# Exploring an antibody interface with a RelE toxin

The target was the addiction module toxin RelE from the Patescibacteria group: MKVILTKHAEEKLKRKDIKKFKITKRKLRKFLENPRSRSKTKYGNFAVVDQIDQEHDVRIIYDIIEVGIKVITFHIARKQRYK

The starting binder was an antibody Fv: VH: QVQLQQSGADLVRPGASVKLSCTASGFTFTLSAMHWVKQRPEQGLEWIGRIIPVFGDTKYAPKFQDKATLTADTSSNTAYLQLSSLTSEDTAVYYCGRIGYDSSWGQGTTLTVSS VL: DIVMTQSQKLMSTSVGDRVSITCKASQIVNTDLAWYQQKPGQSPKPLIYLASKRHTGVPDRFTGSGSGTDFTLTINNVQSDDLADYFCLQYKSYPYTFGAGTKLELK

The predicted pose of the binder on its target:
């Protein structure tokens, strides 16, 4: 399964408040394949939620396209924010 | 090793319905867009639609909107194509497969609708 | 719907030749274009995706080129095993559509 990031998602990984989570394509693939939960968004794309560290969850917004899975963006929040 | 095993050839009467199956192995079925294609000698290859199994999310070509129903069973890694109100125009080989980066296709199912 | 036109229905060639099979889209499809090979009684075999990327196991004598509306599949040093039907497919916009195919045969 090929994981592709938008430019927005790639640049977000470089932010100082995000770097500490050490998010890699391998980590994203793992979250996408076996997440705690999955959903469809109201915009027609998809989301997964999983725990990224002891205190935080990640929500990943993505599309399934013919050349792979396109990660559009992601959000990190304290546990209990997402289902 | 990627495999897409389709159900065997079928002979049916006009007006009936049929459900063709496509069982996948060797890739992440739940997250793969599964496509169905119809092939007739004079009409070439026609895209019927696709399903994303984990959500049951479907898209159809307009000419197949009222003919075809796509479903998937993620517990058995099986996609289904149901064709209703069969006519001689539905006589064809039907393929299931993936398009793009990880493209792969099943062996095809020959459907014959005999009047 | 986007109409995919393969203007060459039949092409005759010899082993060792270079052939070019064309495909034209009625609307811009960027690089969302695939090429397939099909032999009698077999399912379509993927050759090219994203207009120019070879699938795993496809010999490098197969090359895809083009973007937008005009696309070419080039076969260098044609082998007898390359005699088949060749189809383009656009996957930019629903419904996805195939070209009518080009048959490659020996002279």
């Amino acid at each position: 399964m090929k994981v592709i990031l938008t430019k927005h998602a790639e640049e977000k990984l470089k932010r100082k408040d995000i770097k500490k989570f050490k998010i890699t394509k391998r980590k994203l693939r793992k979250f996408l394949e076996n997440p705690r939960s999955r959903s469809k968004t109201k915009y027609g794309n998809f989301a997964v939620v999983d725990q990224i560290d002891q205190e935080h969850d990640v929500r990943i917004i993505y599309d399934i396209i013919e050349v792979g899975i396109k990660v559009i963006t992601f959000h990190i929040a304290r546990k209990q924010r997402y289902k | 090793q990627v495999q897409l095993q389709q159900s065997g050839a079928d002979l049916v009467r006009p007006g009936a319905s049929v459900k063709l199956s496509c069982t996948a192995s060797g890739f992440t079925f739940t997250l793969s867009a599964m496509h169905w294609v119809k092939q007739r000698p004079e009409q070439g290859l026609e895209w019927i639609g696709r399903i994303i199994p984990v959500f049951g999310d479907t898209k159809y070509a307009p000419k197949f909107q009222d003919k075809a129903t796509l479903t998937a069973d993620t517990s058995s890694n099986t996609a289904y194509l149901q064709l209703s109100s069969l006519t001689s125009e539905d006589t064809a080989v039907y393929y299931c497969g993936r398009i793009g980066y990880d493209s792969s296709w099943g062996q095809g199912t020959t459907l014959t609708v005999s009047s | 719907d986007i109409v995919m036109t393969q203007s060459q229905k039949l092409m005759s060639t010899s082993v060792g030749d270079r052939v070019s099979i064309t495909c034209k889209a009625s609307q811009i499809v960027n690089t969302d274009l695939a090429w397939y090979q099909q032999k009698p009684g077999q399912s379509p075999k993927p050759l090219i995706y994203l207009a120019s990327k070879r699938h795993t196991g496809v010999p490098d004598r197969f090359t895809g080129s083009g973007s937008g509306t005009d696309f070419t599949l080039t076969i260098n040093n044609v082998q007898s095993d390359d005699l088949a039907d060749y189809f383009c497919l656009q996957y930019k916009s629903y419904p996805y559509t195939f070209g009518a195919g080009t048959k490659l045969e020996l002279k």

Residues are numbered sequentially along each chain, not by an antibody scheme. HC and LC mark the binder's heavy and light chains; unprefixed residues belong to the target. Every structure and binding outcome here was predicted rather than measured.

The site comprised strand residues Lys2, Arg38, Ser39, Lys40, Phe46, Tyr62, Ile64, Ile65 and Ile69, helical Leu32 and Glu33, and loop residues Met1, Glu66 and Val67. The starting design served as the first running best.

## 1. HC Phe55Val

HC Phe55, in CDR-H2, lay against Arg38, Ser39, Lys40 and Phe46. The valine mutant was predicted to bind worse. It could not be placed reliably, perhaps because valine is too short to cover the surface the ring had spanned.

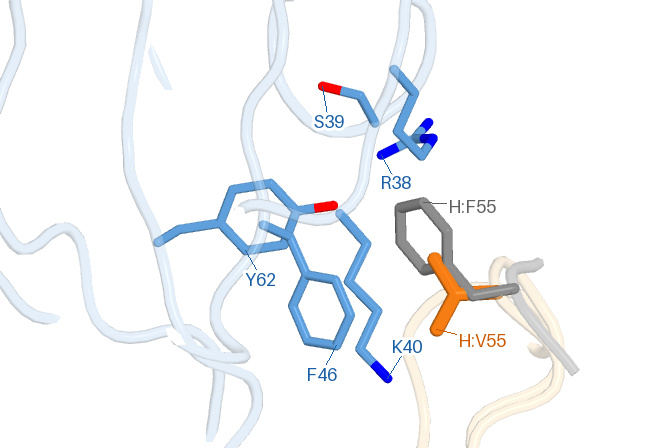
HC Phe55Val near Arg38, Ser39, Lys40 and Phe46, with the old side chain gray, the new one orange and target residues blue. Dashes in these pictures mark polar contacts in a single prediction; the discussion ignores those that don't recur across predictions.

## 2. HC Val54Gln

Next door, HC Val54 touched only Arg38. Glutamine improved the modelled interface, and this mutant became the running best. HC Gln54 kept that contact, reached Phe46 and hydrogen-bonded to Tyr62, suggesting that a longer side chain with a polar tip suited this partly aromatic patch.

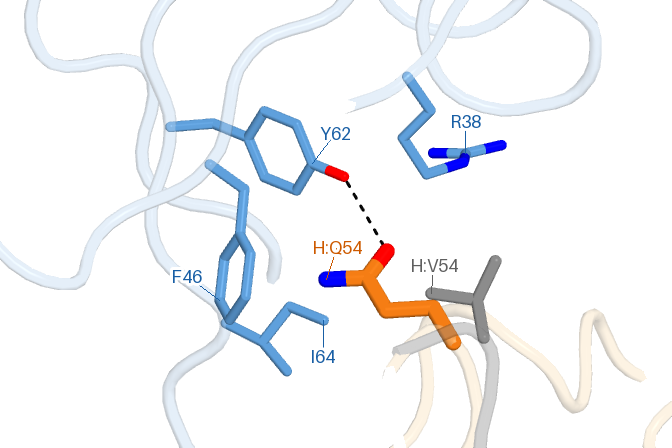
HC Val54Gln beside Arg38, Phe46, Tyr62 and Ile64.

## 3. HC Asp102Asn

HC Asp102, in CDR-H3, only grazed Met1. With asparagine, predicted binding was sharply reduced, and no dependable pose emerged. So slight a contact hardly explains this. Asparagine keeps the shape but drops the charge, which may have complemented Lys2 or the amino terminus of the modelled target.

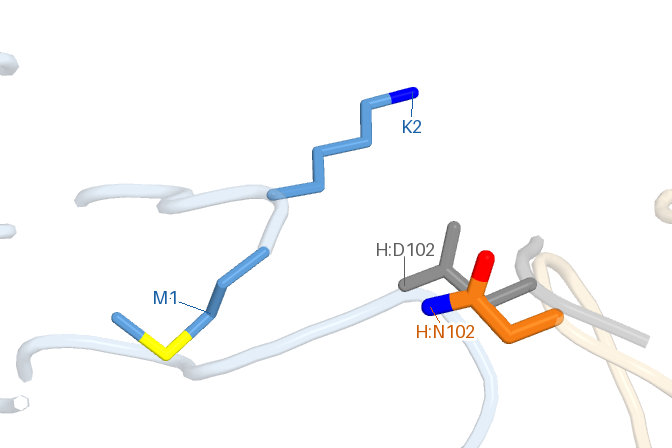
HC Asp102Asn near Met1 and Lys2.

## 4. HC Leu31Ile and LC Tyr49Phe

HC Leu31, in CDR-H1, contacted Met1, Leu32, Glu33, Tyr62 and Ile69, while the framework residue LC Tyr49 had no lasting target contact. The pair was expected to enhance affinity and was carried forward.

HC Ile31 exchanged Leu32 and Tyr62 for Ile64, and LC Phe49 brushed Val67. HC Thr28 also gained packing and a hydrogen bond with Glu33. A better-seated CDR-H1 may have helped, but neither mutation can be credited alone.

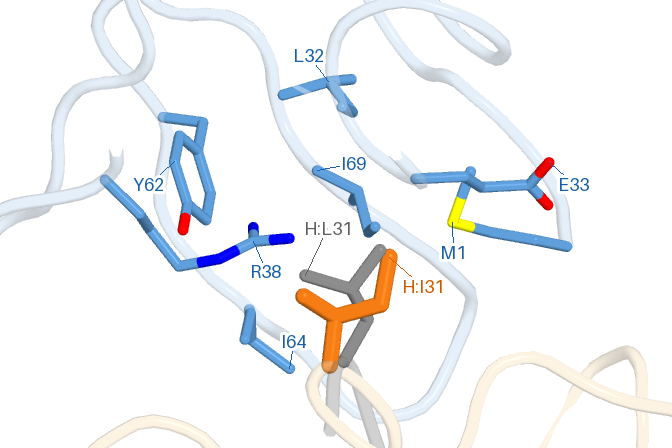
HC Leu31Ile among Met1, Leu32, Glu33, Tyr62, Ile64 and Ile69.

## 5. HC Ile31Trp and HC Asp57Lys

HC Ile31 rested against Met1, Glu33, Ile64 and Ile69, and HC Asp57, in CDR-H2, formed a salt bridge with Lys40. The calculation strongly disfavored this mutant and left its pose uncertain. Tryptophan may have crowded the patch, lysine may have repelled Lys40, or both.

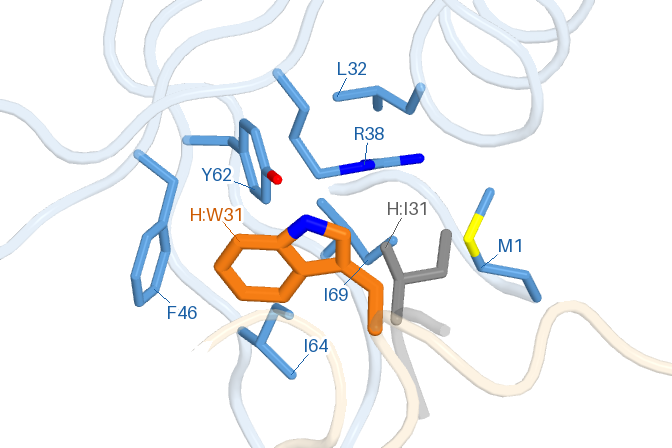
HC Ile31Trp, overlaid on the earlier design's pose, near Met1, Leu32, Ile64 and Ile69.

## 6. HC Asp102Phe

In the running best, HC Asp102 hydrogen-bonded to the Met1 backbone. The phenylalanine mutant was predicted to bind much worse. Its ring leaned on Met1 and Lys2, but the hydrogen bond disappeared, as did the contact between HC Ile31 and Glu33. Nonpolar packing apparently could not replace the carboxylate.

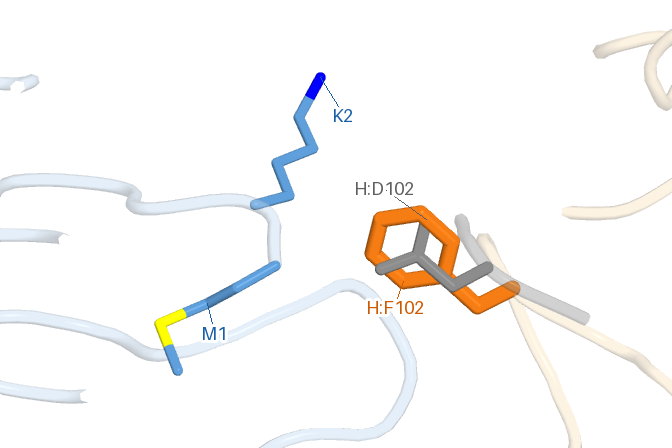
HC Asp102Phe beside Met1 and Lys2.

## 7. HC Gln54Val

HC Gln54 touched Arg38 and Phe46 and hydrogen-bonded to Tyr62. On restoring the original valine, the modelled interface deteriorated severely. No trustworthy pose was found, reinforcing the inference that glutamine's reach and amide both mattered.

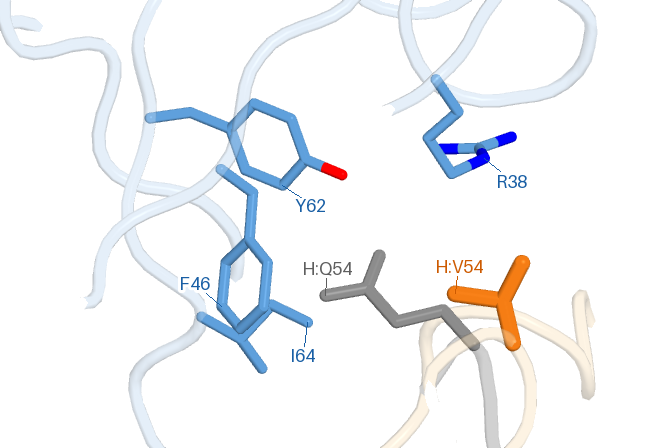
HC Gln54Val near Arg38, Phe46, Tyr62 and Ile64.

## 8. HC Asp57Pro and LC Tyr96Trp

HC Asp57 paired with Lys40, while LC Tyr96, in CDR-L3, lay against Glu66 and hydrogen-bonded to it. Together, the mutations were expected to reduce affinity greatly. The binder's placement became unreliable. Proline removes the charge and constrains the backbone, whereas tryptophan replaces a hydroxyl-bearing ring with a bulkier one; either could have been responsible.

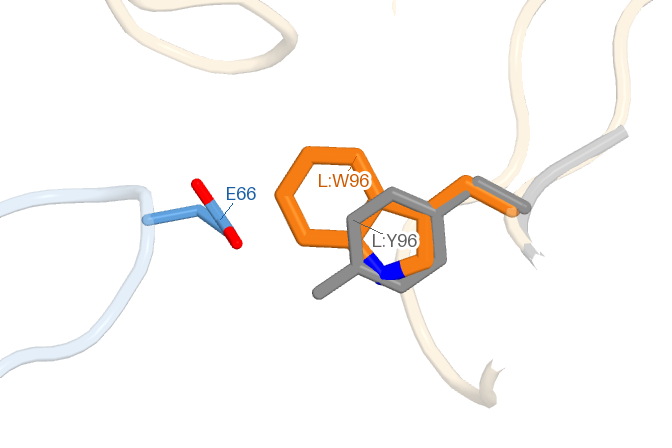
LC Tyr96Trp, overlaid on the earlier design's pose, beside Glu66.

## 9. HC Ile31Leu and HC Ala33Pro

HC Ile31 contacted Met1, Glu33, Ile64 and Ile69, and nearby HC Ala33 just skimmed Glu66. Predicted binding was improved, making this the new running best.

HC Leu31 regained Leu32 and gave up Ile69. HC Pro33 nestled against Ile64 and Glu66, and HC Gln54 now reached Ile64 too. Proline plausibly filled a gap and steadied the loop, although its effect was not separated from leucine's.

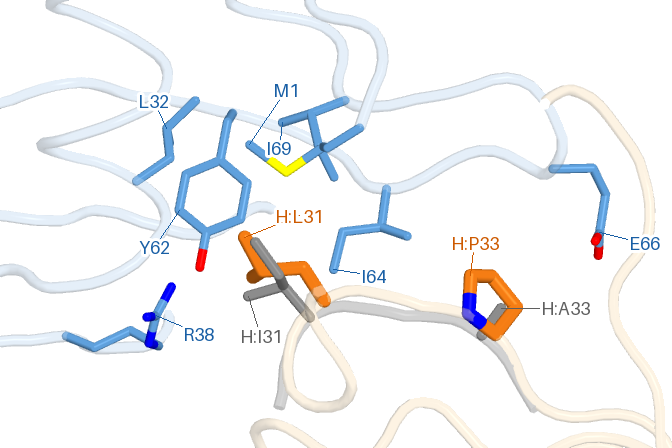
HC Ile31Leu and HC Ala33Pro near Met1, Leu32, Ile64, Glu66 and Ile69.

## 10. HC Tyr101Asn and HC Asp102Gln

In CDR-H3, HC Tyr101 lay against Val67, and HC Asp102 lightly touched Met1. This mutant was heavily disfavored by the calculation.

HC Asn101 still touched Val67 and hydrogen-bonded to its backbone, but HC Gln102 made no persistent contact. Packing loosened at HC Leu31, HC Pro33 and HC Gln54, although HC Ile52 gained Phe46. Losing the charge at HC position 102 would fit the earlier results, but the smaller residue beside it may also have contributed.

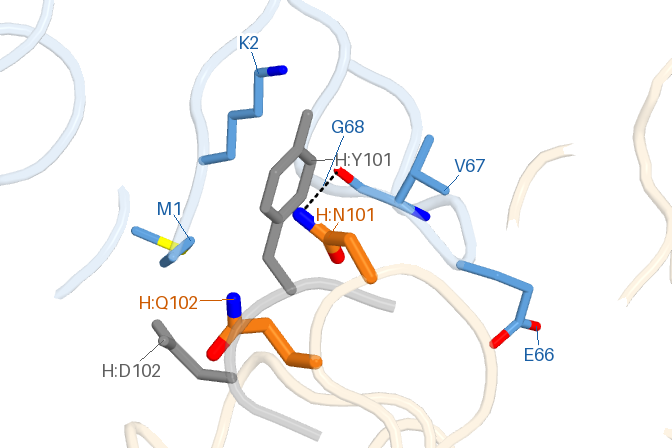
HC Tyr101Asn and HC Asp102Gln near Met1, Lys2, Glu66 and Val67.

## 11. HC Asp57Glu and HC Tyr101Trp

HC Asp57 bridged to Lys40, and HC Tyr101 contacted Val67. Predicted binding was essentially unchanged, so the running best stayed.

HC Glu57 touched Phe46 instead of forming the salt bridge, HC Trp101 covered Lys2 and Val67, and HC Gln54 left Arg38. Either the bridge was dispensable with an acid still nearby, or gains offset losses.

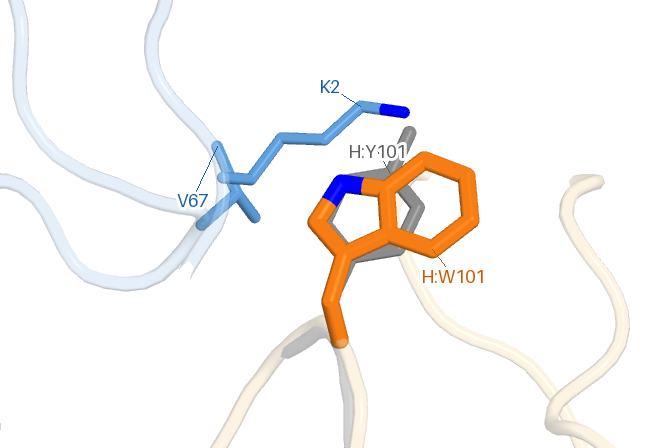
HC Tyr101Trp beside Lys2 and Val67.

## 12. HC Leu31Gly and LC Leu50Met

HC Leu31 contacted Met1, Leu32, Glu33 and Ile64, while LC Leu50, in CDR-L2, touched Val67. The modelled interface deteriorated markedly.

LC Met50 preserved its contact, but HC Gly31 merely brushed Ile64. The hydrogen bonds from HC Thr28 to Glu33 and HC Gln54 to Tyr62 vanished, despite new packing by HC His35 and HC Ile52. The missing leucine side chain seems the likelier cause, though it was not tested alone.

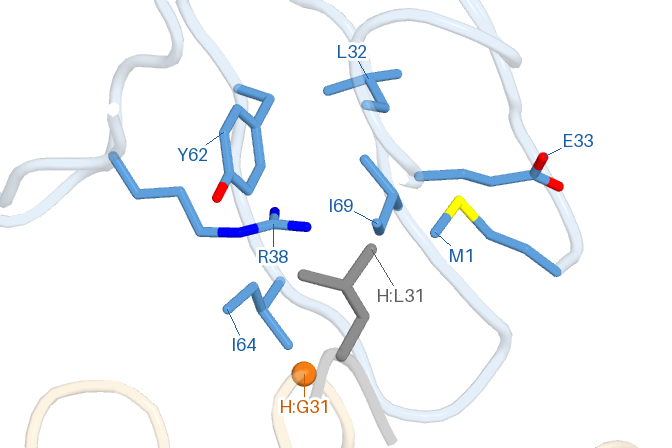
HC Leu31Gly among Met1, Leu32, Glu33, Tyr62 and Ile64.

## 13. HC Leu31Ala and HC Asp57Tyr

HC Leu31 occupied the same patch, and HC Asp57 held its salt bridge to Lys40. The double mutant was predicted to bind far worse.

HC Tyr57 hydrogen-bonded to Lys40 and lay against it and Phe46, but HC Ala31 only grazed Met1, Ile64 and Ile69. HC Thr28 again lost its hydrogen bond, and HC Gln54 lost packing with Phe46 and Tyr62. The resemblance to the glycine mutant suggests an underfilled patch, although the lost charge could also have mattered.

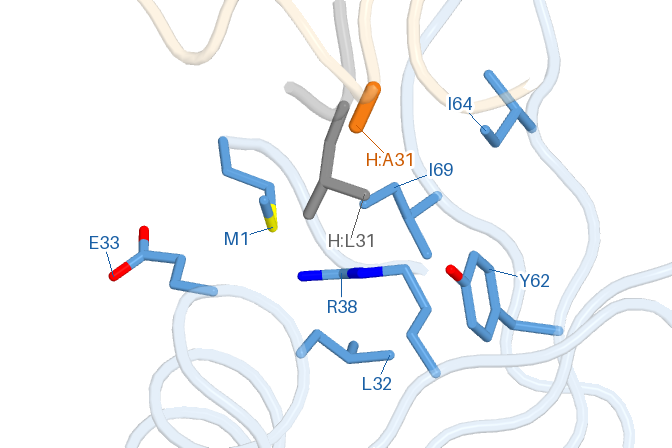
HC Leu31Ala among Met1, Leu32, Glu33, Ile64 and Ile69.

## 14. HC Gln54Tyr

HC Gln54 contacted Arg38, Phe46, Tyr62 and Ile64, hydrogen-bonding to Tyr62. Tyrosine was expected to reduce affinity. It retained only Arg38, while HC Leu31 traded Met1 and Leu32 for Arg38, and HC Thr28 lost its bond to Glu33. The rigid ring probably could not fit where glutamine had.

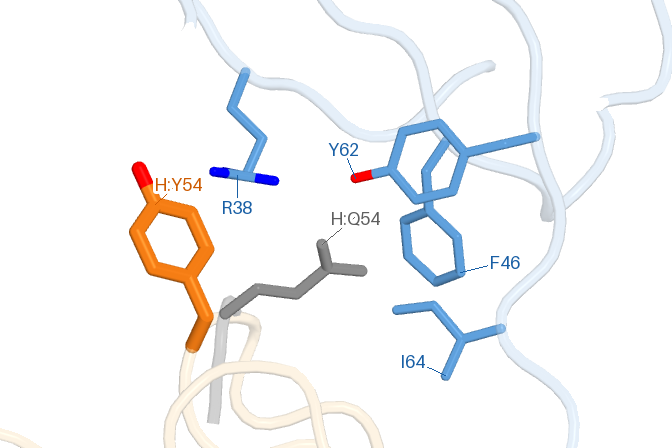
HC Gln54Tyr beside Arg38, Phe46, Tyr62 and Ile64.

## 15. HC Tyr101Arg

HC Tyr101 rested on Val67. Arginine left predicted binding about the same and was not kept.

HC Arg101 touched Lys2 and Val67, hydrogen-bonded to the Val67 backbone and made a backbone-to-backbone bond with Glu66. However, it brought positive charge near Lys2, while HC Pro33 lost Glu66 and HC Gln54 lost Ile64. These effects may have cancelled.

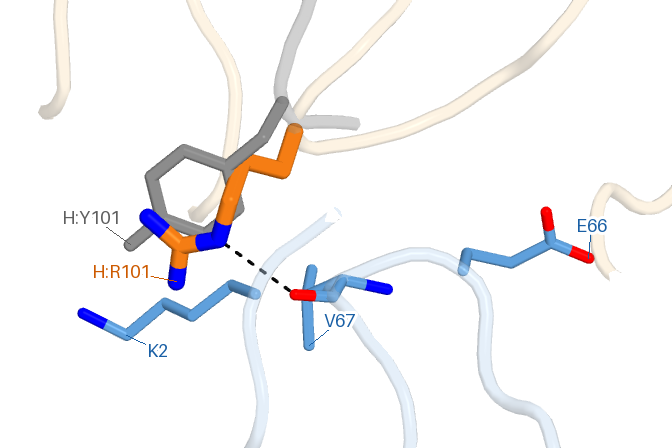
HC Tyr101Arg near Lys2, Glu66 and Val67.

## 16. HC Pro33Gly and HC Tyr101Phe

HC Pro33 sat against Ile64 and Glu66, and HC Tyr101 against Val67. The calculation disfavored this pair.

HC Phe101 touched Lys2 and Val67, whereas HC Gly33 made no stable contact. Since HC position 101 had tolerated other large residues, losing proline's packing and rigidity is the more plausible, though unisolated, explanation.

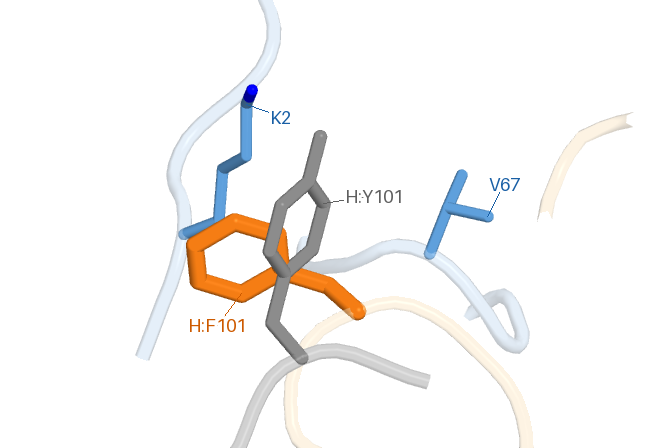
HC Tyr101Phe beside Lys2 and Val67.

## What this target wants from a binder

The overall best was mutant 9: VH: QVQLQQSGADLVRPGASVKLSCTASGFTFTLSPMHWVKQRPEQGLEWIGRIIPQFGDTKYAPKFQDKATLTADTSSNTAYLQLSSLTSEDTAVYYCGRIGYDSSWGQGTTLTVSS VL: DIVMTQSQKLMSTSVGDRVSITCKASQIVNTDLAWYQQKPGQSPKPLIFLASKRHTGVPDRFTGSGSGTDFTLTINNVQSDDLADYFCLQYKSYPYTFGAGTKLELK

It differed from the start by HC Ala33Pro, HC Val54Gln and LC Tyr49Phe, and was predicted to bind far better, with a confidently modelled interface.

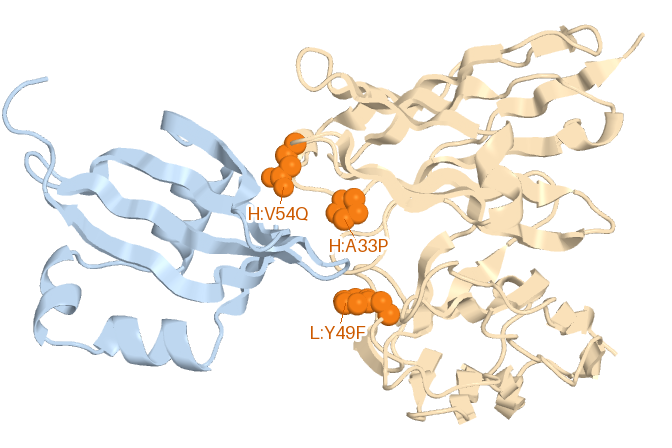
The whole final complex, with the target pale blue, the binder pale orange and side chains differing from the start as orange spheres.

The predictions favored a medium-sized aliphatic residue at HC 31, against Met1 and Ile64, with HC Thr28 hydrogen-bonding to Glu33 and HC Pro33 covering Ile64 and Glu66. In CDR-H2, they favored glutamine at HC 54 to reach Tyr62, phenylalanine at HC 55 across Arg38, Lys40 and Phe46, and probably an acid at HC 57 near Lys40.

Glu66 was held by hydrogen bonds from HC His35 and LC Tyr96 and enclosed by HC Ile99 and LC Tyr91, although this cluster was little tested. Val67 was covered by LC Leu50 and HC 101, where several large side chains appeared acceptable. HC 102 consistently favored aspartate despite its sparse contacts.

The predictions argued against neutral replacements at HC 102, valine or tyrosine at HC 54, and valine at HC 55. Less certainly, because these came from paired mutations, they discouraged very small or very bulky residues at HC 31, glycine at HC 33, non-acidic residues at HC 57 and tryptophan at LC 96.